Side-chain swaps in a minibinder against an Actinomycetes DUF222 domain-containing protein

Target sequence, possibly a single domain of the protein: MTQSLPGIDTLRTERSALVAEAEALLARSRSRPTMEHAIALYGRAEHLAREEQLRLLATLKSKTTPGALGARSWVDFVSTQLKVTHDDARLVLRDIDALGP

Starting sequence of the 81-residue binder: SMSPARRRRMRETIARLLELASEAAARGASGDDPEYQALLEAFLREFADEPEDVAEVRSVGHEIIDLARAALRFLRRRLGR

Backbone model:
Amino acid sequence: MTQSLPGIDTLRTERSALVAEAEALLARSRSRPTMEHAIALYGRAEHLAREEQLRLLATLKSKTTPGALGARSWVDFVSTQLKVTHDDARLVLRDIDALGP
Amino acid sequence: SMSPARRRRMRETIARLLELASEAAARGASGDDPEYQALLEAFLREFADEPEDVAEVRSVGHEIIDLARAALRFLRRRLGR
């Protein structure tokens, strides 16, 4: 019962494909529509990366403590690792609690 | 051959565009955000159609995604994979 969440590997695969498509578009063309499309693909990839981070953090939070990771609190750990403010880290942790295991 | 100031402006603009696109995706919103559209138009007017600009767009996009991936690799390592 310790398998990785199925969605995290799918998210990783989809994120990688979006990045690869953006890079392929930019290698072929410098046109305005191509640049616009590449930026949109990178934006979708960033969104998937954030979702991956949430799911991995949920798993980590279920298996260890902040002290074991060298952090004073989950808020401090999340703020450092995701490079967000403490307020944003609290929102992330609230979202993780809502997801469940 | 892009000046450091111009490269910094490009990087900052791309980062803002990706932030706006990511927020819209999180809300299920369409691409009609006026701030996004205005910023995209300004970006394309300044940076489209030069080979060095396109290469830098790819590099900046990759860098932003790689920062997120580095955090993911760190977290996986702490879990013991």
């Amino acid at each position: 019962m310790t398998q990785s969440l199925p969605g995290i590997d799918t998210l990783r695969t989809e994120r990688s494909a979006l990045v690869a498509e953006a890079e392929a578009l930019l290698a072929r063309s410098r046109s305005r529509p191509t640049m616009e499309h590449a930026i949109a693909l990178y934006g979708r990839a960033e969104h998937l990366a954030r979702e991956e981070q949430l799911r991995l953090l949920a798993t980590l939070k279920s298996k260890t403590t902040p002290g074991a990771l060298g952090a004073r609190s989950w808020v401090d750990f999340v703020s450092t690792q995701l490079k967000v403010t403490h307020d944003d880290a609290r929102l992330v942790l609230r979202d993780i609690d809502a997801l469940g295991p | 051959s892009m000046s450091p100031a111009r490269r910094r402006r490009m990087r900052e603009t791309i980062a803002r565009l990706l932030e706006l696109a990511s927020e819209a995706a999180a809300r299920g919103a369409s691409g009609d955000d006026p701030e996004y559209q205005a910023l995209l138009e300004a970006f394309l007017r300044e940076f489209a159609d030069e080979p060095e600009d396109v290469a830098e767009v790819r590099s900046v996009g990759h860098e932003i995604i790689d920062l997120a991936r580095a955090a993911l690799r760190f977290l996986r390592r702490r879990l013991g994979r």

The site was largely helical, with nonpolar target residues such as Leu26, Met35, Ile39 and Leu56 set among charged ones such as Glu23, Arg32 and Glu46. All three binder helices met this surface, the third running along much of its length. All structures and outcomes here were computed, and remain plausible but untested predictions. Each trial made swaps in the best binder so far, called the current lead, and was judged against it.

Trial 1 was Leu18Ser + Ile64Phe. Leu18, in helix 1, lay against target Ile39, Tyr42, Gly43 and Glu46, while Ile64, in helix 3, grazed Glu46. Predicted binding was weaker, and the variant could not be placed reliably. A small, polar serine probably left the target patch poorly covered, although either swap could have been responsible.

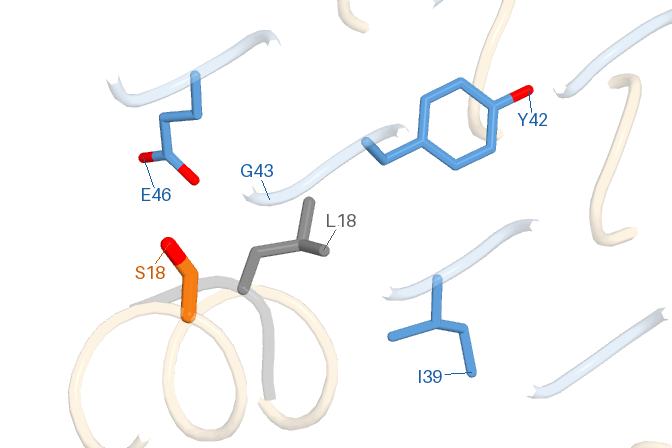
Leu18Ser is laid onto the earlier pose, with the old side chain gray, the new one orange, and target Ile39, Tyr42, Gly43 and Glu46 blue. Throughout, dashed lines are the polar contacts of just the one model drawn; a bond that most other predictions lack is treated as absent in the text.

In trial 2, Leu17Val + Arg58Lys changed a helix 1 contact with target Ile39 and a helix 3 contact with target Leu26. The pair was predicted to impair binding. No dependable pose emerged, but both replacements were shorter and may have fallen short of those partners.

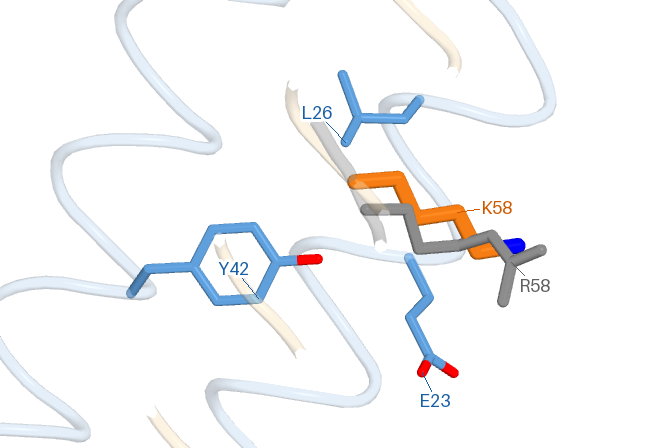
Arg58Lys is shown with target Glu23, Leu26 and Tyr42.

Trial 3, Val57Ala + Leu79Gln, altered both ends of helix 3, where Val57 met target Met35 and Leu79 met target Leu56, Thr59 and Leu60. The variant was predicted to bind more weakly, and its placement was uncertain. Shrinking one side chain and making the other polar plausibly reduced hydrophobic burial.

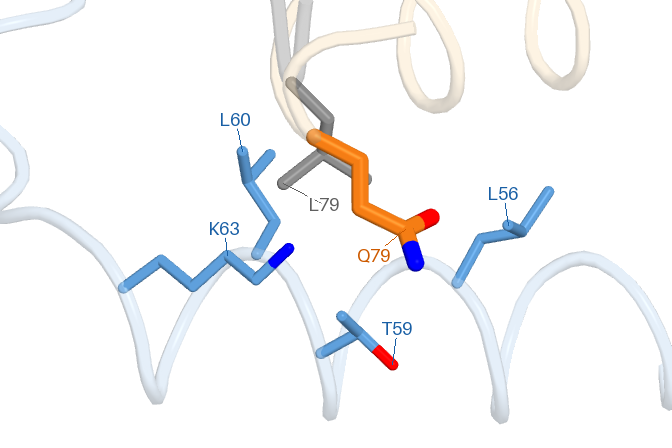
Leu79Gln is shown with target Leu56, Thr59, Leu60 and Lys63.

Trial 4 tested Asp53Leu alone, early in helix 3, where the aspartate had no persistent target contact. The result was inferior by the score and lacked a reliable pose. Contacts did not explain this, though an acidic residue near the start of a helix often stabilizes it.

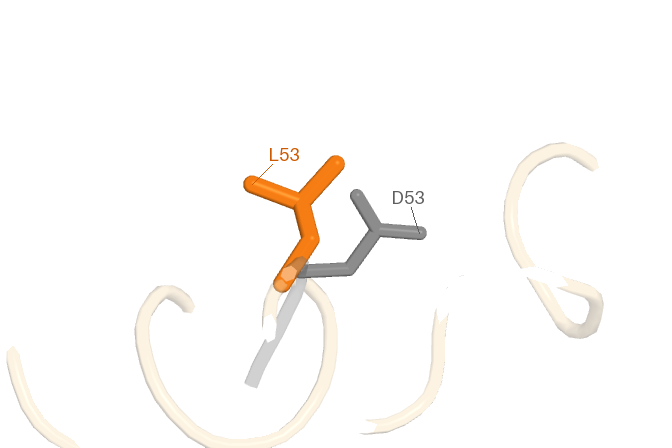
Asp53Leu is laid onto the earlier pose, with no target residue near enough to draw.

Trial 5, Arg81Leu, replaced the binder's terminal residue, which had no regular partner on the target. The modelled interface improved, and this variant became the current lead. Leu81 only brushed target Leu56. Elsewhere, binder Leu44 gained a backbone hydrogen bond to target Arg32 and binder Arg76 met target Arg12, while binder Ile65 left target Ala45 and Glu46. Leucine may have suited the nonpolar surroundings, but so light a contact was an incomplete explanation.

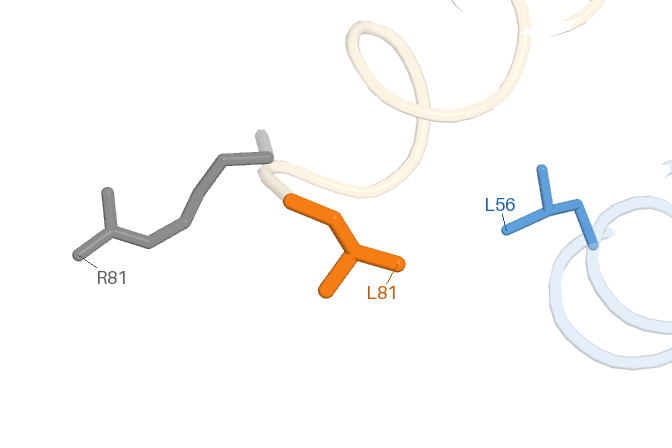
Arg81Leu is shown beside target Leu56.

Trial 6 combined Arg58Ile + His62Arg in helix 3. Arg58 had rested on target Leu26, and His62 had hydrogen-bonded to target Glu23. Predicted binding was weaker, with no trustworthy arrangement of the complex. Isoleucine may have lacked the reach of arginine, or the new arginine may have failed to reproduce the histidine's bonding geometry.

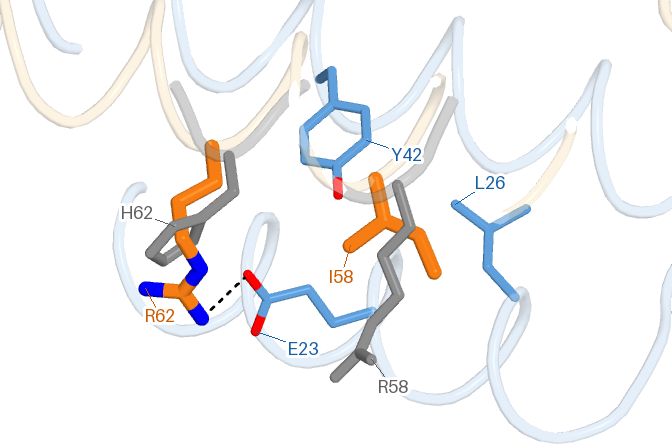
Arg58Ile + His62Arg is shown with target Glu23, Leu26 and Tyr42.

Trial 7 was Ser30Glu + Ala68Ile. Ser30, in a loop, had no lasting target contact, and Ala68, in helix 3, skimmed target Ala49 and Gln53. The pair was predicted to improve binding, and both swaps were kept. Ile68 settled against target Glu46, and Glu30 just reached target Arg44. Binder Ala21 and Ala48 gained contacts with target Gly43 and Arg32, respectively, while binder Leu18 lost target Ile39. Added bulk, charge attraction or both could have helped.

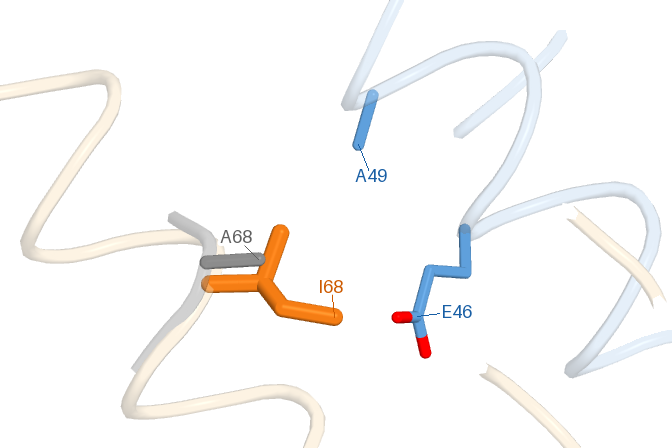
Ala68Ile is shown with target Glu46 and Ala49.

In trial 8, Gln37Arg + Asp53Leu changed residues in helices 2 and 3, neither of which consistently touched the target. The variant was predicted to bind far more weakly and could not be positioned with confidence. Contacts offered no explanation, although trial 4 made Asp53Leu the likelier cause.

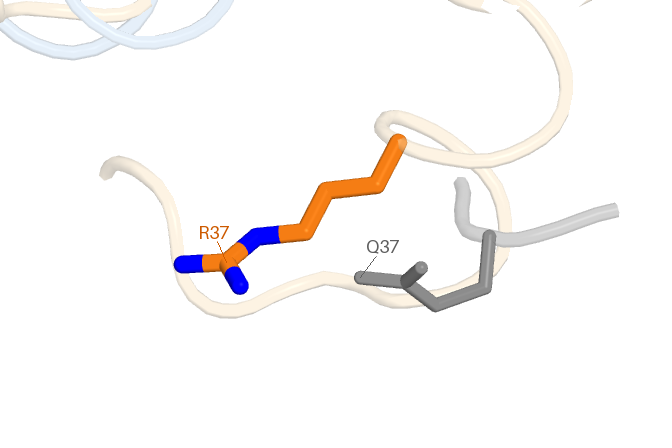
Gln37Arg is laid onto the earlier pose, with no target residue within drawing range.

Trial 9 was Gln37Arg + Val57Ile. Gln37 had no stable partner, whereas Val57 by now touched target Leu26 and Met35. Predicted binding was stronger, and both swaps entered the current lead. Arg37 also lacked a partner, but Ile57 kept the valine's contacts and extended to target Ile39 and Tyr42. Among other gains and losses, binder Glu30 formed a salt bridge with target Arg44. Fuller hydrophobic packing was a likely contributor, though neither swap was tested alone.

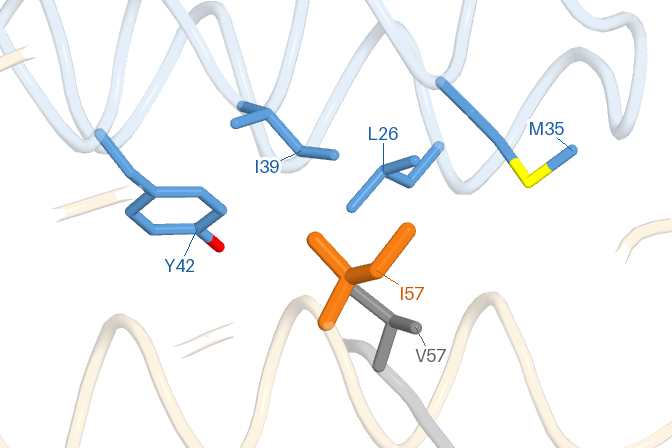
Val57Ile is shown with target Leu26, Met35, Ile39 and Tyr42.

Trial 10, Ser22Asn, replaced a helix 1 serine that sat against target Gly43 and Glu46 and hydrogen-bonded to the backbone of target His47. This single swap was predicted to impair binding severely. No credible pose was obtained, but asparagine was probably too large for a position so close to the target backbone.

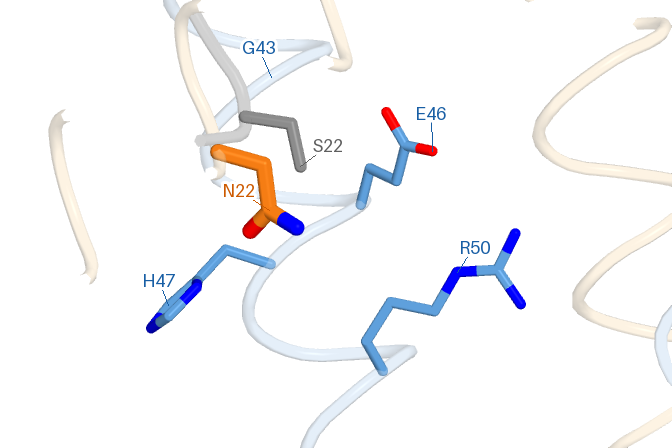
Ser22Asn is shown with target Gly43, Glu46, His47 and Arg50.

Trial 11 introduced Leu18His + His62Val. Leu18 had touched target Ile39 and Tyr42, and His62 had leaned on target Tyr42 and Glu23, hydrogen-bonding to the latter. The variant was far inferior by the score, and its pose was unresolved. Valine's side chain cannot make that bond, and histidine is more polar than leucine, so either swap might have been costly.

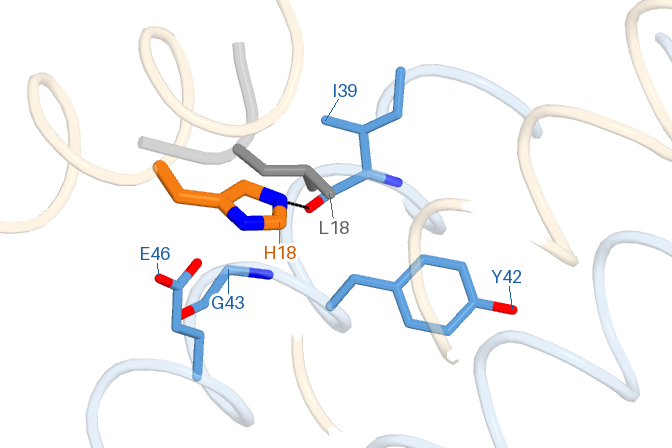
Leu18His is shown with target Ile39, Tyr42, Gly43 and Glu46.

Trial 12 was Ala25Asn + Leu44Glu. Ala25, in helix 1, abutted target His47, and Leu44, in helix 2, lay against target Arg32 and Met35. The modelled interface deteriorated sharply. Asn25 touched target Arg44 and His47, while Glu44 formed a salt bridge with target Arg32 but lost Met35 and sat near the like-charged Glu36. Repulsion and lost nonpolar contact may have outweighed the bridge, though Asn25 could also have contributed.

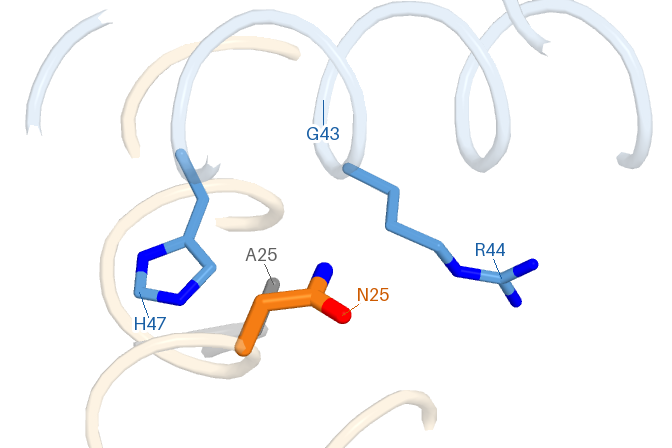
Ala25Asn is shown with target Gly43, Arg44 and His47.

In trial 13, Ala21Leu + Leu81Lys changed a helix 1 alanine that grazed target Ile39 and Gly43, and the terminal leucine that brushed target Leu56. Predicted binding was much weaker. Leu21 pressed more fully on the alanine's partners, Lys81 held no target contact, and the binder lost the Ser22 hydrogen bond and Glu30 salt bridge. Bulk at position 21 may have shifted the helix, and restoring a positive side chain at position 81 may have undone trial 5.

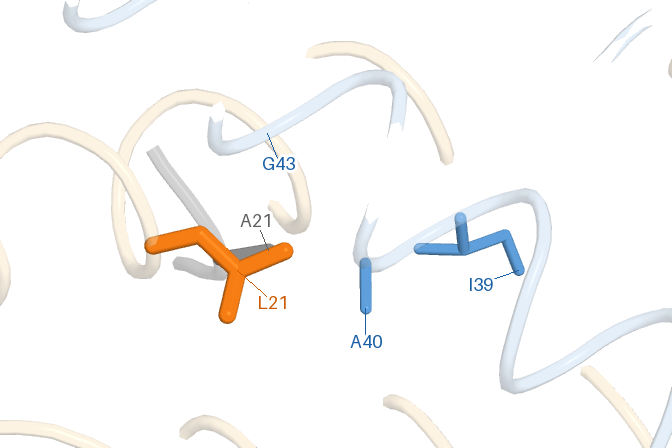
Ala21Leu is shown with target Ile39, Ala40 and Gly43.

Trial 14 tested Ile65Phe, midway along helix 3, where isoleucine touched target Ala45. The variant was predicted to bind more tightly and became the current lead. Phe65 spanned target Val19, Tyr42, Ala45 and Glu46, and binder Leu40 and Phe43 took over contact with target Ile39 from binder Leu18. The ring probably filled space that isoleucine had left open, outweighing losses that included the Glu30 salt bridge.

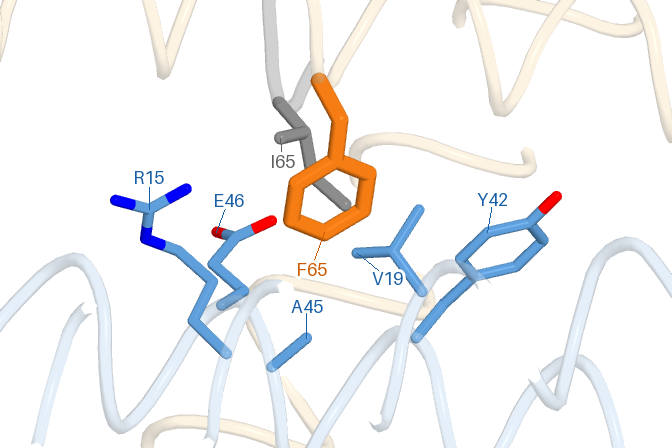
Ile65Phe is shown with target Arg15, Val19, Tyr42, Ala45 and Glu46.

Trial 15, Asp49Glu, lengthened a loop residue in glancing contact with target Arg32. Predicted binding was essentially unchanged, and the swap was not kept. Glu49 skimmed target Arg30 and Met35, consistent with a peripheral position that accepted either acidic side chain.

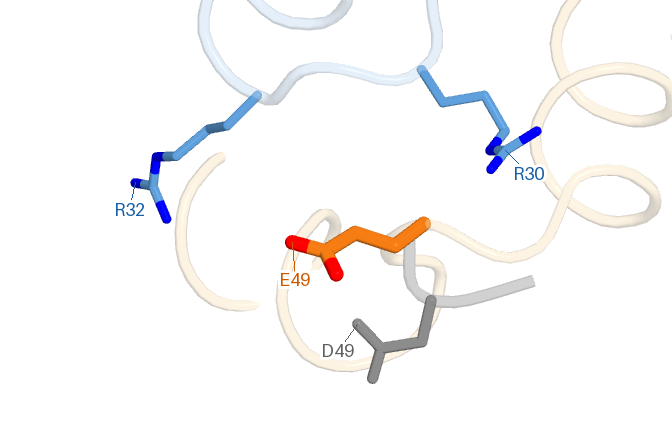
Asp49Glu is shown with target Arg30 and Arg32.

Trial 16 was Leu18Tyr + Arg58Lys. Leu18 touched target Tyr42, while Arg58 lay along target Leu26 and Ala27 and hydrogen-bonded to the backbone of target Glu23. The pair was predicted to impair binding greatly. Tyr18 reached target Tyr42, Gly43 and Glu46, and the Glu30 salt bridge returned, but Lys58 retained only target Leu26. The lost arginine contacts, crowding by tyrosine or both may have been responsible.

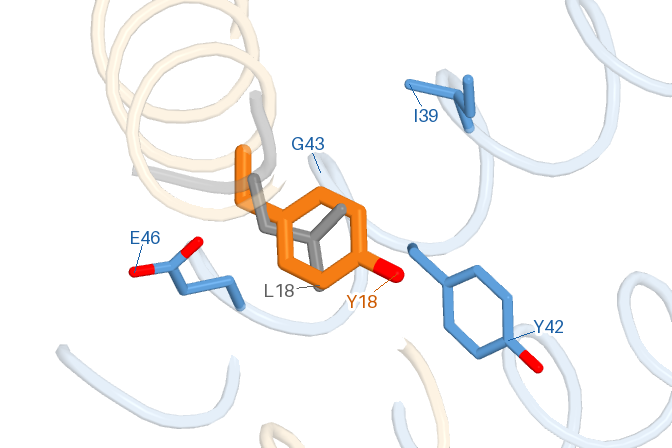
Leu18Tyr is shown with target Ile39, Tyr42, Gly43 and Glu46.

The best design overall came from trial 14 and carried Ser30Glu + Gln37Arg + Val57Ile + Ile65Phe + Ala68Ile + Arg81Leu. It was far superior to the start by the score, with a confidently modelled interface.

Final sequence: SMSPARRRRMRETIARLLELASEAAARGAEGDDPEYRALLEAFLREFADEPEDVAEIRSVGHEIFDLIRAALRFLRRRLGL

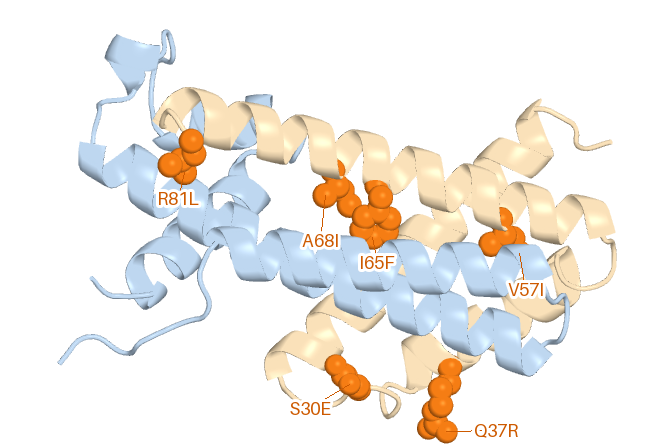
The final complex is shown with the target pale blue, the binder pale orange, and side chains differing from the start as orange spheres.

For this target, the predictions favored a well-filled hydrophobic face on binder helix 3, with Ile57 against target Leu26, Phe65 against target Val19 and Tyr42, and Leu75 and Leu79 around target Leu56. Binder Leu17, Leu18, Leu40, Phe43 and Leu44 covered target Met35, Ile39 and Tyr42, while small side chains at binder positions 21, 22 and 25 sat by target Gly43 and His47. Polar links joined binder Arg58 and His62 to target Glu23, binder Glu41 to target Arg32, and binder Arg76 to target Asp9 and Glu52. Only phenylalanine at position 65 and leucine at position 81 were isolated as gains.

The predictions disfavored asparagine at binder position 22 and leucine at position 53, even though Asp53 lay outside the interface. Less directly, paired swaps argued against shrinking the hydrophobic contacts or making them polar, enlarging Ala21 or Ala25, and replacing Leu18, Arg58 or His62.